The target was the Cys-tRNA(Pro)/Cys-tRNA(Cys) deacylase from Pseudomonadota.

Target sequence: MTPATKALERAGKAYRTIEVDDYQGAARQARLAEQLGVTMDAVFKTLVARLDDVDLAIAVVPIGRDLNLKALAALAGRKKAAMAQADEAQAATGYVLGGISPLGHRRRLPVFADESLRDHAQVFVSAGRRGLELALTPDDLVACSQARLGSLAR

Starting nanobody (VHH) sequence: QVQLVESGGGLVQAGGSLRLSCAASGFTSDEIDWYWYRQAPGKEREWVAAILSDGGSTRYADSVKGRFTISRDNAKNTVYLQMNSLKPEDTAVYYCNVLEWSDGRMIGGYWGQGTQVTVSA

Modelled complex:
């Protein structure tokens, strides 16, 4: 049980959880996809960015691709974006790095997701703890997170 | 040990039809999500269709909606992909993929070895 799973339960959304090995090193992303038995494109990571040096935002992109900070800023209606520092990301979300979920944040944060999210019958995101993944439909993820979709991955 | 065997691929002219099958064995639960993926030469593997354990919900990639139909026969542990109105861009190796669940926990994820579909102009 995590803040993310509690948020889904309160919203009445179905989900499944998967315990995975907490891999370290260079092939971590490929090993996660292999363990899940899916393509890397169906597995998404949750990143925290700072907009215009002021506000924090959540970005959700495929685990094997990079966040396009210019695209994020544009989608958010802001001038620039940068990756947030580790301590501020953890304080704002209530999660630790490597286990940040797009759901159940300590503070209300705007969520932006790569539009490829909808290219899958199910997607995988962190449940809010290292070694724990959520599987759910893209529609339910968007509904529960209120994510805005755009082209955010490069 | 779960095994998936695809069949039904082949050469067909544009506008034609093919039916793919994926026969499975070795499941320890009845909570099975079935997927079809494909990989064209020089491209990434992409999702095509799904039939989920939640009462048989079906989902399709936009590129195949209205032309492809996924179905299953639980008694035979087999999923099918009926492919109609085939186009040259449907040419790919088609892979069966399965996620096996029990009480909301993943048992495992499995891939078949694929079956070739070639659509000539």
């Amino acid at each position: 049980m995590t803040p993310a799973t509690k948020a889904l339960e309160r919203a009445g959304k179905a989900y499944r959880t998967i315990e995975v090995d907490d891999y370290q090193g260079a092939a971590r992303q490929a090993r996660l996809a292999e363990q899940l038995g899916v393509t890397m494109d169906a597995v998404f990571k949750t990143l925290v960015a700072r907009l215009d040096d002021v506000d924090l935002a959540i970005a959700v992109v495929p685990i094997g691709r990079d966040l396009n900070l210019k695209a994020l800023a544009a989608l958010a209606g802001r001038k620039k974006a940068a990756m947030a520092q580790a301590d501020e990301a953890q304080a704002a979300t209530g999660y630790v790095l490597g286990g940040i979920s797009p759901l159940g944040h300590r503070r209300r944060l705007p969520v932006f997701a790569d539009e490829s999210l909808r290219d899958h019958a199910q997607v995988f995101v962190s449940a809010g703890r290292r070694g724990l993944e959520l599987a759910l439909t893209p529609d339910d993820l968007v509904a529960c997170s209120q994510a805005r979709l755009g082209s955010l991955a490069r | 040990q779960v095994q998936l065997v695809e069949s039904g691929g082949g050469l067909v002219q544009a506008g034609g039809s093919l039916r793919l099958s994926c026969a499975a064995s070795g499941f320890t639960s009845d909570e099975i999500d079935w997927y079809w993926y494909r990989q064209a030469p020089g491209k990434e593997r992409e999702w095509v269709a799904a039939i989920l354990s939640d009462g048989g919900s079906t989902r399709y990639a936009d590129s195949v909606k209205g032309r492809f139909t996924i179905s299953r026969d639980n008694a035979k542990n087999t999923v099918y992909l009926q492919m109609n109105s085939l186009k040259p861009e449907d040419t790919a190796v088609y892979y069966c993929n399965v996620l096996e669940w029990s009480d909301g926990r993943m048992i495992g994820g499995y891939w078949g070895q694929g079956t070739q579909v070639t659509v000539s102009a």

All structures of the complex were predicted, and every effect on binding was computed from them rather than measured.

The first mutant changed Thr58 to Ile in the binder's CDR2, where the threonine had no stable contact with the target. Seemingly, its predicted affinity was about the same as that of the parent sequence, meaning the best design so far. The isoleucine did not engage the target either, which probably explained the indifference, and Thr58 stayed.

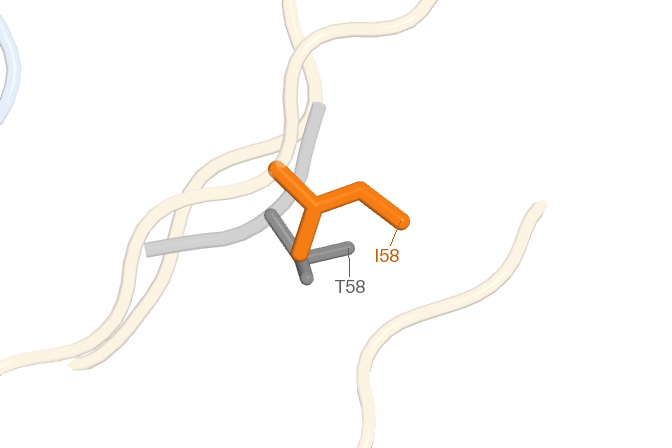
Thr58 to Ile, with the old side chain in gray and the new one in orange; target residues, blue in the close-ups, were too distant to be drawn here. Here and below, any dashes link polar atoms that lie close in one sampled model; the text goes by what most predictions agree on, which may be fewer bonds.

In CDR3, Gly109 to Ala added a methyl group to a residue that grazed the target's Leu36 and Gly37. As far as predicted binding went, the replacement was neutral, and it was not kept. The alanine grazed the same residues. Elsewhere, binder Leu99 lost its packing on target Val38 and binder Trp111 its packing on target Thr39, suggesting that neither contact was essential.

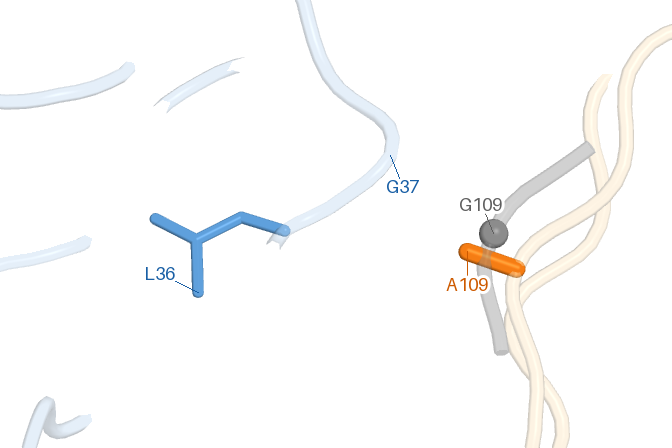
Gly109 to Ala, beside target Leu36 and Gly37.

Leu52 to Ile altered a CDR2 side chain that brushed the target's Gln122. The replacement appeared to have essentially no effect on modelled binding, so the parent sequence kept its leucine. Ile52 made no lasting contact with the target, which implied that the light touch on Gln122 was worth little in this setting.

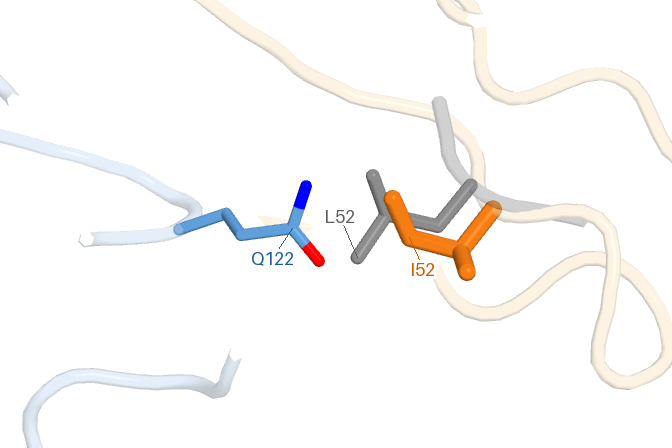
Leu52 to Ile, with target Gln122.

A double mutant combined Asp33 to Gln in CDR1 with Asn97 to Ser in CDR3. Asp33 had formed a salt bridge with the target's Arg16, and Asn97 a hydrogen bond to the backbone of its Gly37. With these replacements, the nanobody was predicted to rank far below the parent sequence as a binder, and both were dropped. The mutant could not be placed reliably on the target. Removing the charge opposite Arg16 or shortening the side chain that reached Gly37 could each have been responsible, and this mutant did not separate them.

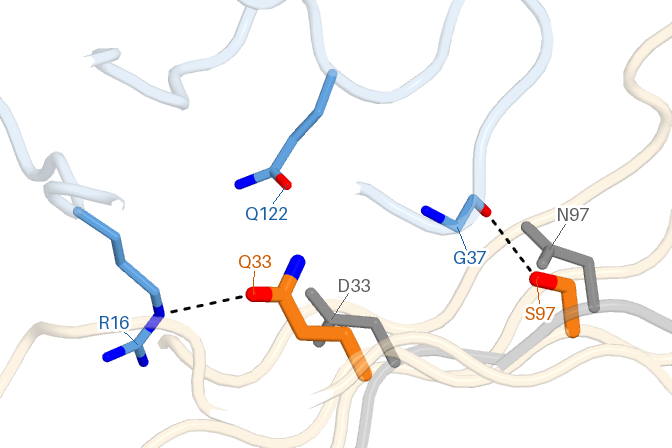
Asp33 to Gln and Asn97 to Ser, with target Arg16, Gly37 and Gln122.

Ala50 to Phe put an aromatic ring at a CDR2 position that only just reached the target's Ala121. Computed binding, given this replacement, dropped steeply, and Ala50 was retained. No dependable binding mode emerged. Since binder Tyr35, Trp47 and Arg59 already packed around Ala121, there was probably no room for a ring where a methyl group had been.

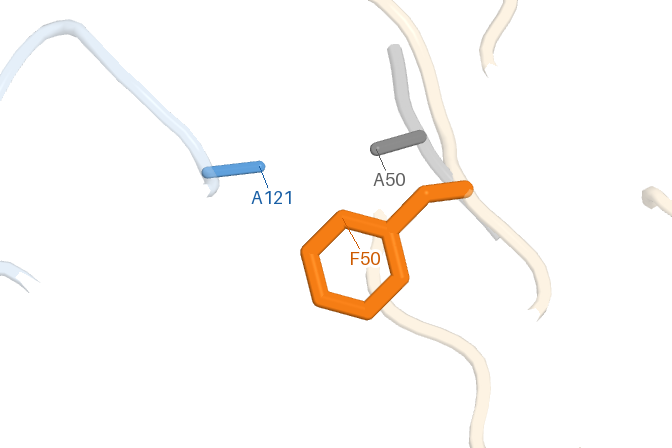
Ala50 to Phe, next to target Ala121.

Trp101 to Asn and Met106 to Phe were made together in CDR3. The tryptophan had rested against the target's Arg16, Ile18 and Ala135, and the methionine against its Ile18 and Leu36. The mutant's predicted affinity was far lower than that of the parent sequence, and neither replacement was kept. Its position on the target was uncertain. A small polar asparagine may have covered this largely hydrophobic patch poorly, or a rigid phenylalanine may not have fitted where flexible methionine had; neither could be blamed alone.

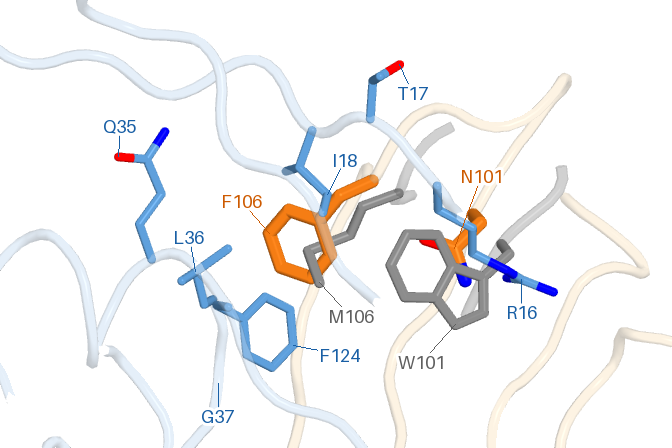
Trp101 to Asn and Met106 to Phe, among target residues including Arg16, Ile18 and Leu36.

Asp33 to Thr replaced, on its own, the CDR1 aspartate that paired with the target's Arg16. For predicted binding, this was highly detrimental, and the aspartate stayed. The model gave no convincing complex. Both mutants with an uncharged residue here had now fared badly, which suggested that Arg16 needed a carboxylate at this position and that polarity alone was not enough.

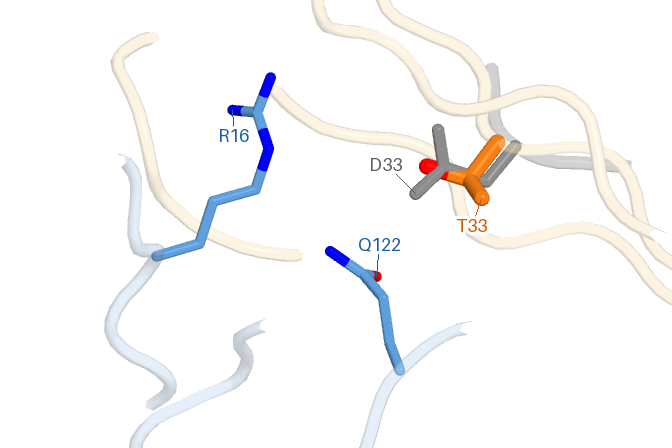
Asp33 to Thr, with target Arg16 and Gln122.

Arg59 to Tyr changed a CDR2 residue that lay against the target's Ala121. The replacement appeared to impair modelled binding and was set aside. The mutant's placement was too doubtful for new contacts to be read. Possibly the flexible arginine followed the surface in a way that a stiff ring could not.

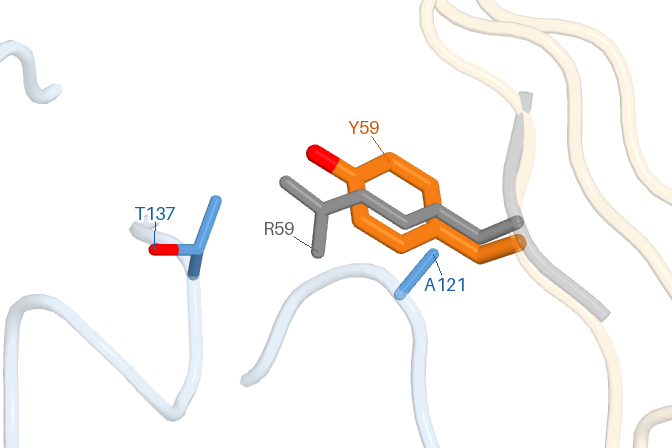
Arg59 to Tyr, with target Ala121 and Thr137.

Gly109 to Ser returned to the CDR3 glycine that skimmed the target's Leu36 and Gly37. With serine there, the nanobody was expected to rank far below the parent sequence as a binder, so the glycine remained. No well-defined complex was predicted. Alanine had been tolerated, so the likely trouble was the added hydroxyl, through its bulk or the lack of a hydrogen-bond partner.

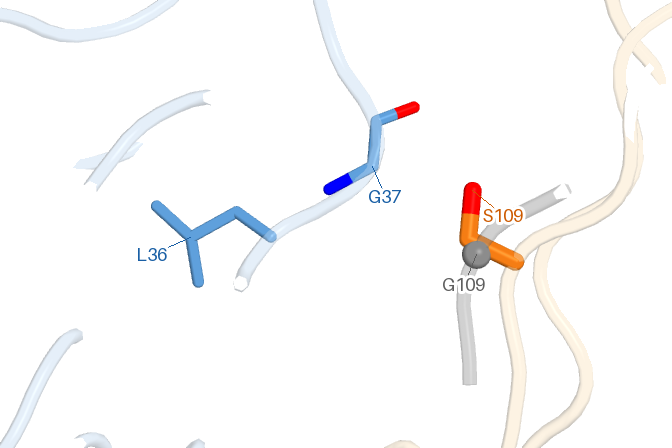
Gly109 to Ser, beside target Leu36 and Gly37.

Trp101 to Phe put a smaller aromatic ring in place of the CDR3 indole that covered the target's Arg16, Ile18 and Ala135. Predicted binding, given this replacement, rose, and the mutant became the parent sequence. Phe101 packed only against Arg16, so the contacts did not explain the gain. The smaller ring may simply have fitted more easily while still offering a flat face to the arginine.

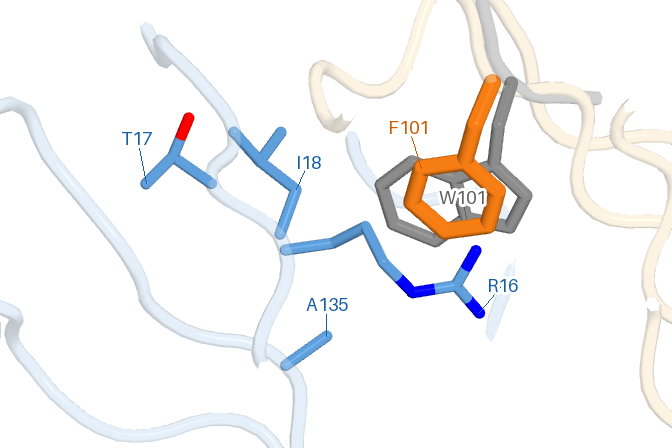
Trp101 to Phe, with target Arg16, Thr17, Ile18 and Ala135.

With Phe101 in place, Leu52 to Val shortened the CDR2 side chain that lightly touched the target's Gln122. The mutant's computed affinity seemed far lower than that of the parent sequence, and Leu52 was kept. Valine had no persistent contact with the target, but neither had the tolerated isoleucine, so the contacts offered no explanation. Both residues branch at the beta carbon, which left valine's smaller volume, or the changed parent sequence, as possible causes.

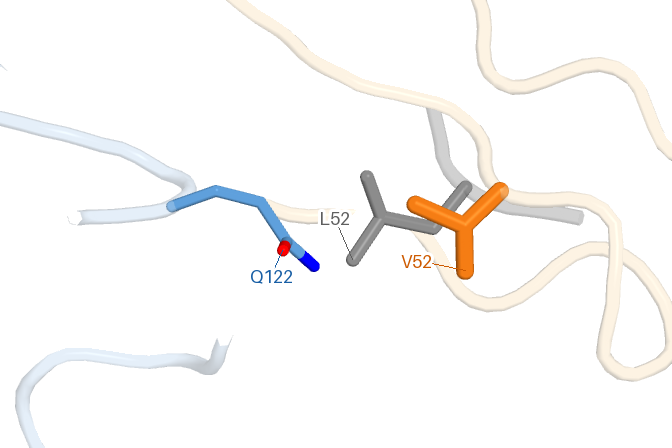
Leu52 to Val, with target Gln122.

Gly104 to Trp introduced a large side chain where the CDR3 backbone was hydrogen-bonded to the backbone of the target's Thr17. As far as modelled binding went, it was severely detrimental, and it was discarded. The binder no longer had a trustworthy position on the target. Backbone pairing requires a close approach, and glycine probably allowed a closeness or a loop conformation that tryptophan did not.

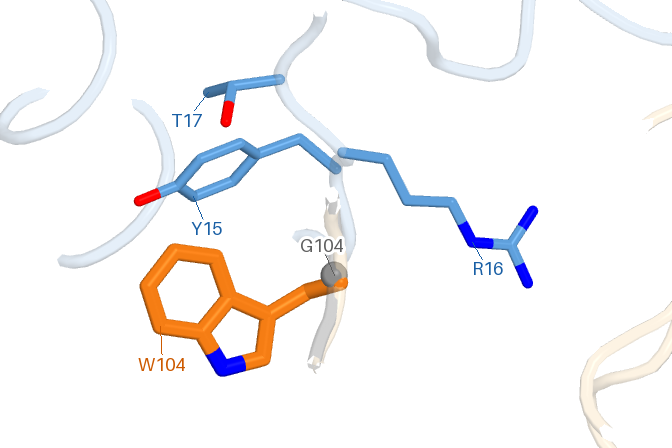
Gly104 to Trp, with target Tyr15, Arg16 and Thr17.

Arg105 to Tyr replaced the neighboring CDR3 residue, which in the parent sequence lay along the target's Glu19 and formed a salt bridge with it. This appeared to impair predicted binding greatly, and the arginine was retained. The predicted arrangement of the complex was unreliable. Tyrosine could offer packing and a hydrogen bond but no positive charge, so the lost pairing with the glutamate was the likely cause.

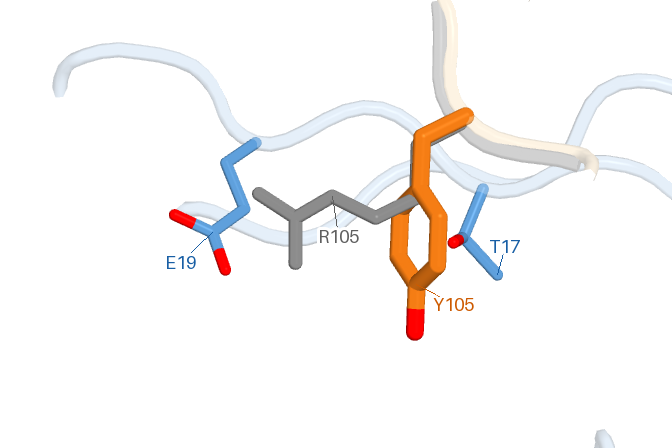
Arg105 to Tyr, with target Thr17 and Glu19.

Asp54 to Tyr changed a CDR2 residue that had no consistent contact with the target. With this replacement, the nanobody was predicted to rank above the parent sequence as a binder, and Tyr54 was carried forward. The tyrosine packed against the target's Ala14, Tyr15, Arg16, Gln122, Ala135 and Leu136, and hydrogen-bonded to Gln122 and the Leu136 backbone.

The binder also shifted on the target. Its Leu52 now packed against target Gln122, its Leu99 against Gly37 and its Phe101 against Ile18. In exchange, binder Glu31 lost its salt bridge to target Arg16, binder Tyr37 its packing on target Thr39, and binder Asn97 its hydrogen bond to target Gly37. A ring that filled unused surface and also satisfied polar groups there probably outweighed those losses.

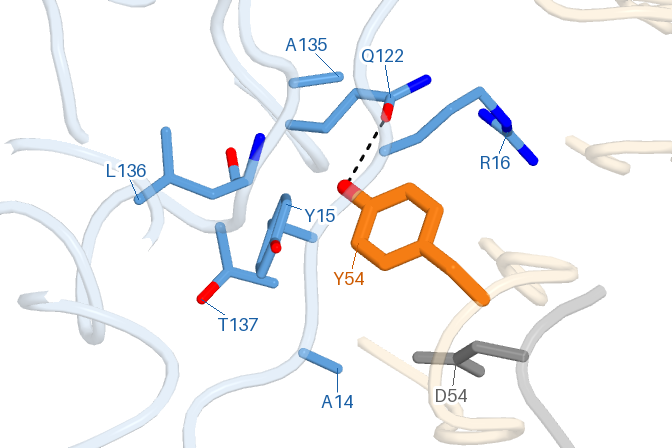
Asp54 to Tyr, with the old binder laid onto the new pose, among target residues including Tyr15, Arg16, Gln122 and Leu136.

Gly109 to Ala was tried again in the shifted complex, where the binder's glycine had no regular contact with the target. Computed binding, given this replacement, stayed about level, and the parent sequence was unchanged. Ala109 now rested on the target's Gly37, but this small contact apparently added little.

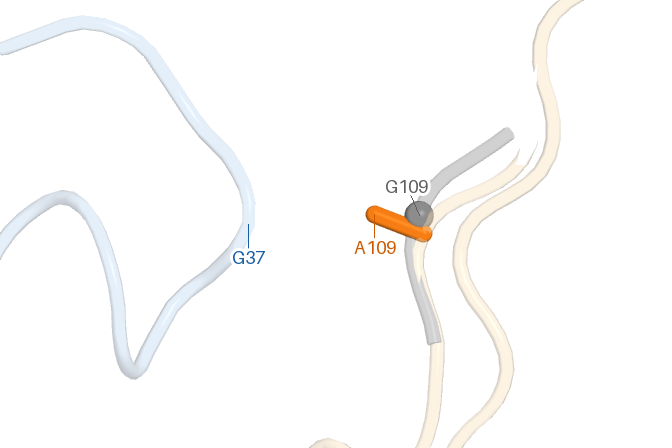
Gly109 to Ala, beside target Gly37.

Another mutant paired Glu31 to Asp in CDR1 with Gly109 to Ala in CDR3. Neither old residue held a stable contact with the target in the parent sequence. The mutant's predicted affinity was higher, and both replacements were kept. Asp31 formed a salt bridge with the target's Arg16, while Ala109 only grazed its Gly37. Because Ala109 alone had been neutral in the same parent sequence, the gain probably came from Asp31, although a joint effect was not excluded. The shorter acid may have held its carboxylate in a better place for Arg16 after the shift.

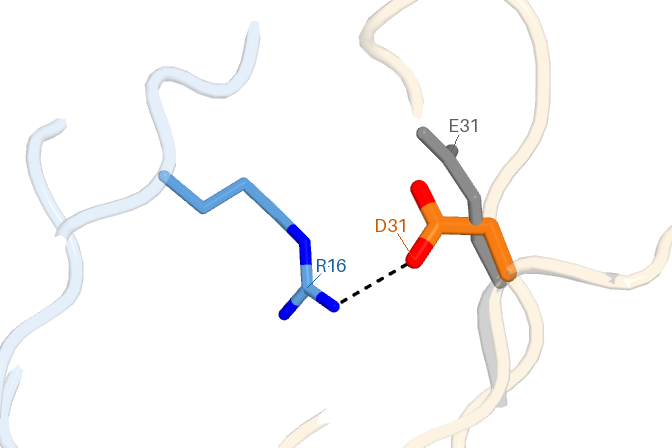
Glu31 to Asp, with target Arg16.

That mutant was the best design overall. It differed from the start by Glu31 to Asp, Asp54 to Tyr, Trp101 to Phe and Gly109 to Ala. Its interface was modelled with confidence, and it was predicted to bind far better than the starting nanobody.

Final sequence: QVQLVESGGGLVQAGGSLRLSCAASGFTSDDIDWYWYRQAPGKEREWVAAILSYGGSTRYADSVKGRFTISRDNAKNTVYLQMNSLKPEDTAVYYCNVLEFSDGRMIGAYWGQGTQVTVSA

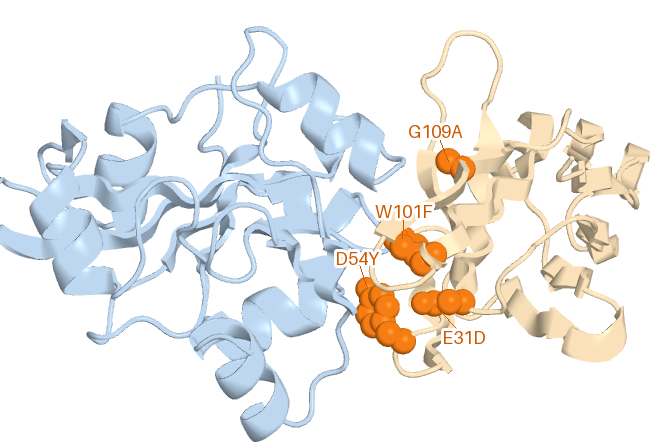
The whole final complex, with the target in pale blue, the binder in pale orange and the side chains that differ from the start as orange spheres.

Taken together, the predictions favored a binder that surrounded the target's Arg16, with short acids at binder positions 31 and 33, a hydrogen bond from Ser53, and aromatic rings at 54 and 101. Tyrosine suited 54, where it both packed and hydrogen-bonded to target Gln122 and Leu136, and phenylalanine was preferred to tryptophan at 101. In CDR3, the favored design kept glycine at 104 for backbone pairing, finally with target Glu19, a positive Arg105 facing target Glu19 and Asp21, and a flexible, hydrophobic Met106 against target Gln35 through Gly37. Binder Tyr35 and Trp47 covered the target loop around Ala121.

The predictions disfavored removing the charge at binder position 33 or 105, placing bulky rings at 50, 59 or 104, shrinking Leu52 to valine, putting serine at 109, and combining Asn101 with Phe106. Isoleucine at 52 or 58 and alanine at 109 were tolerated, but brought no predicted gain on their own.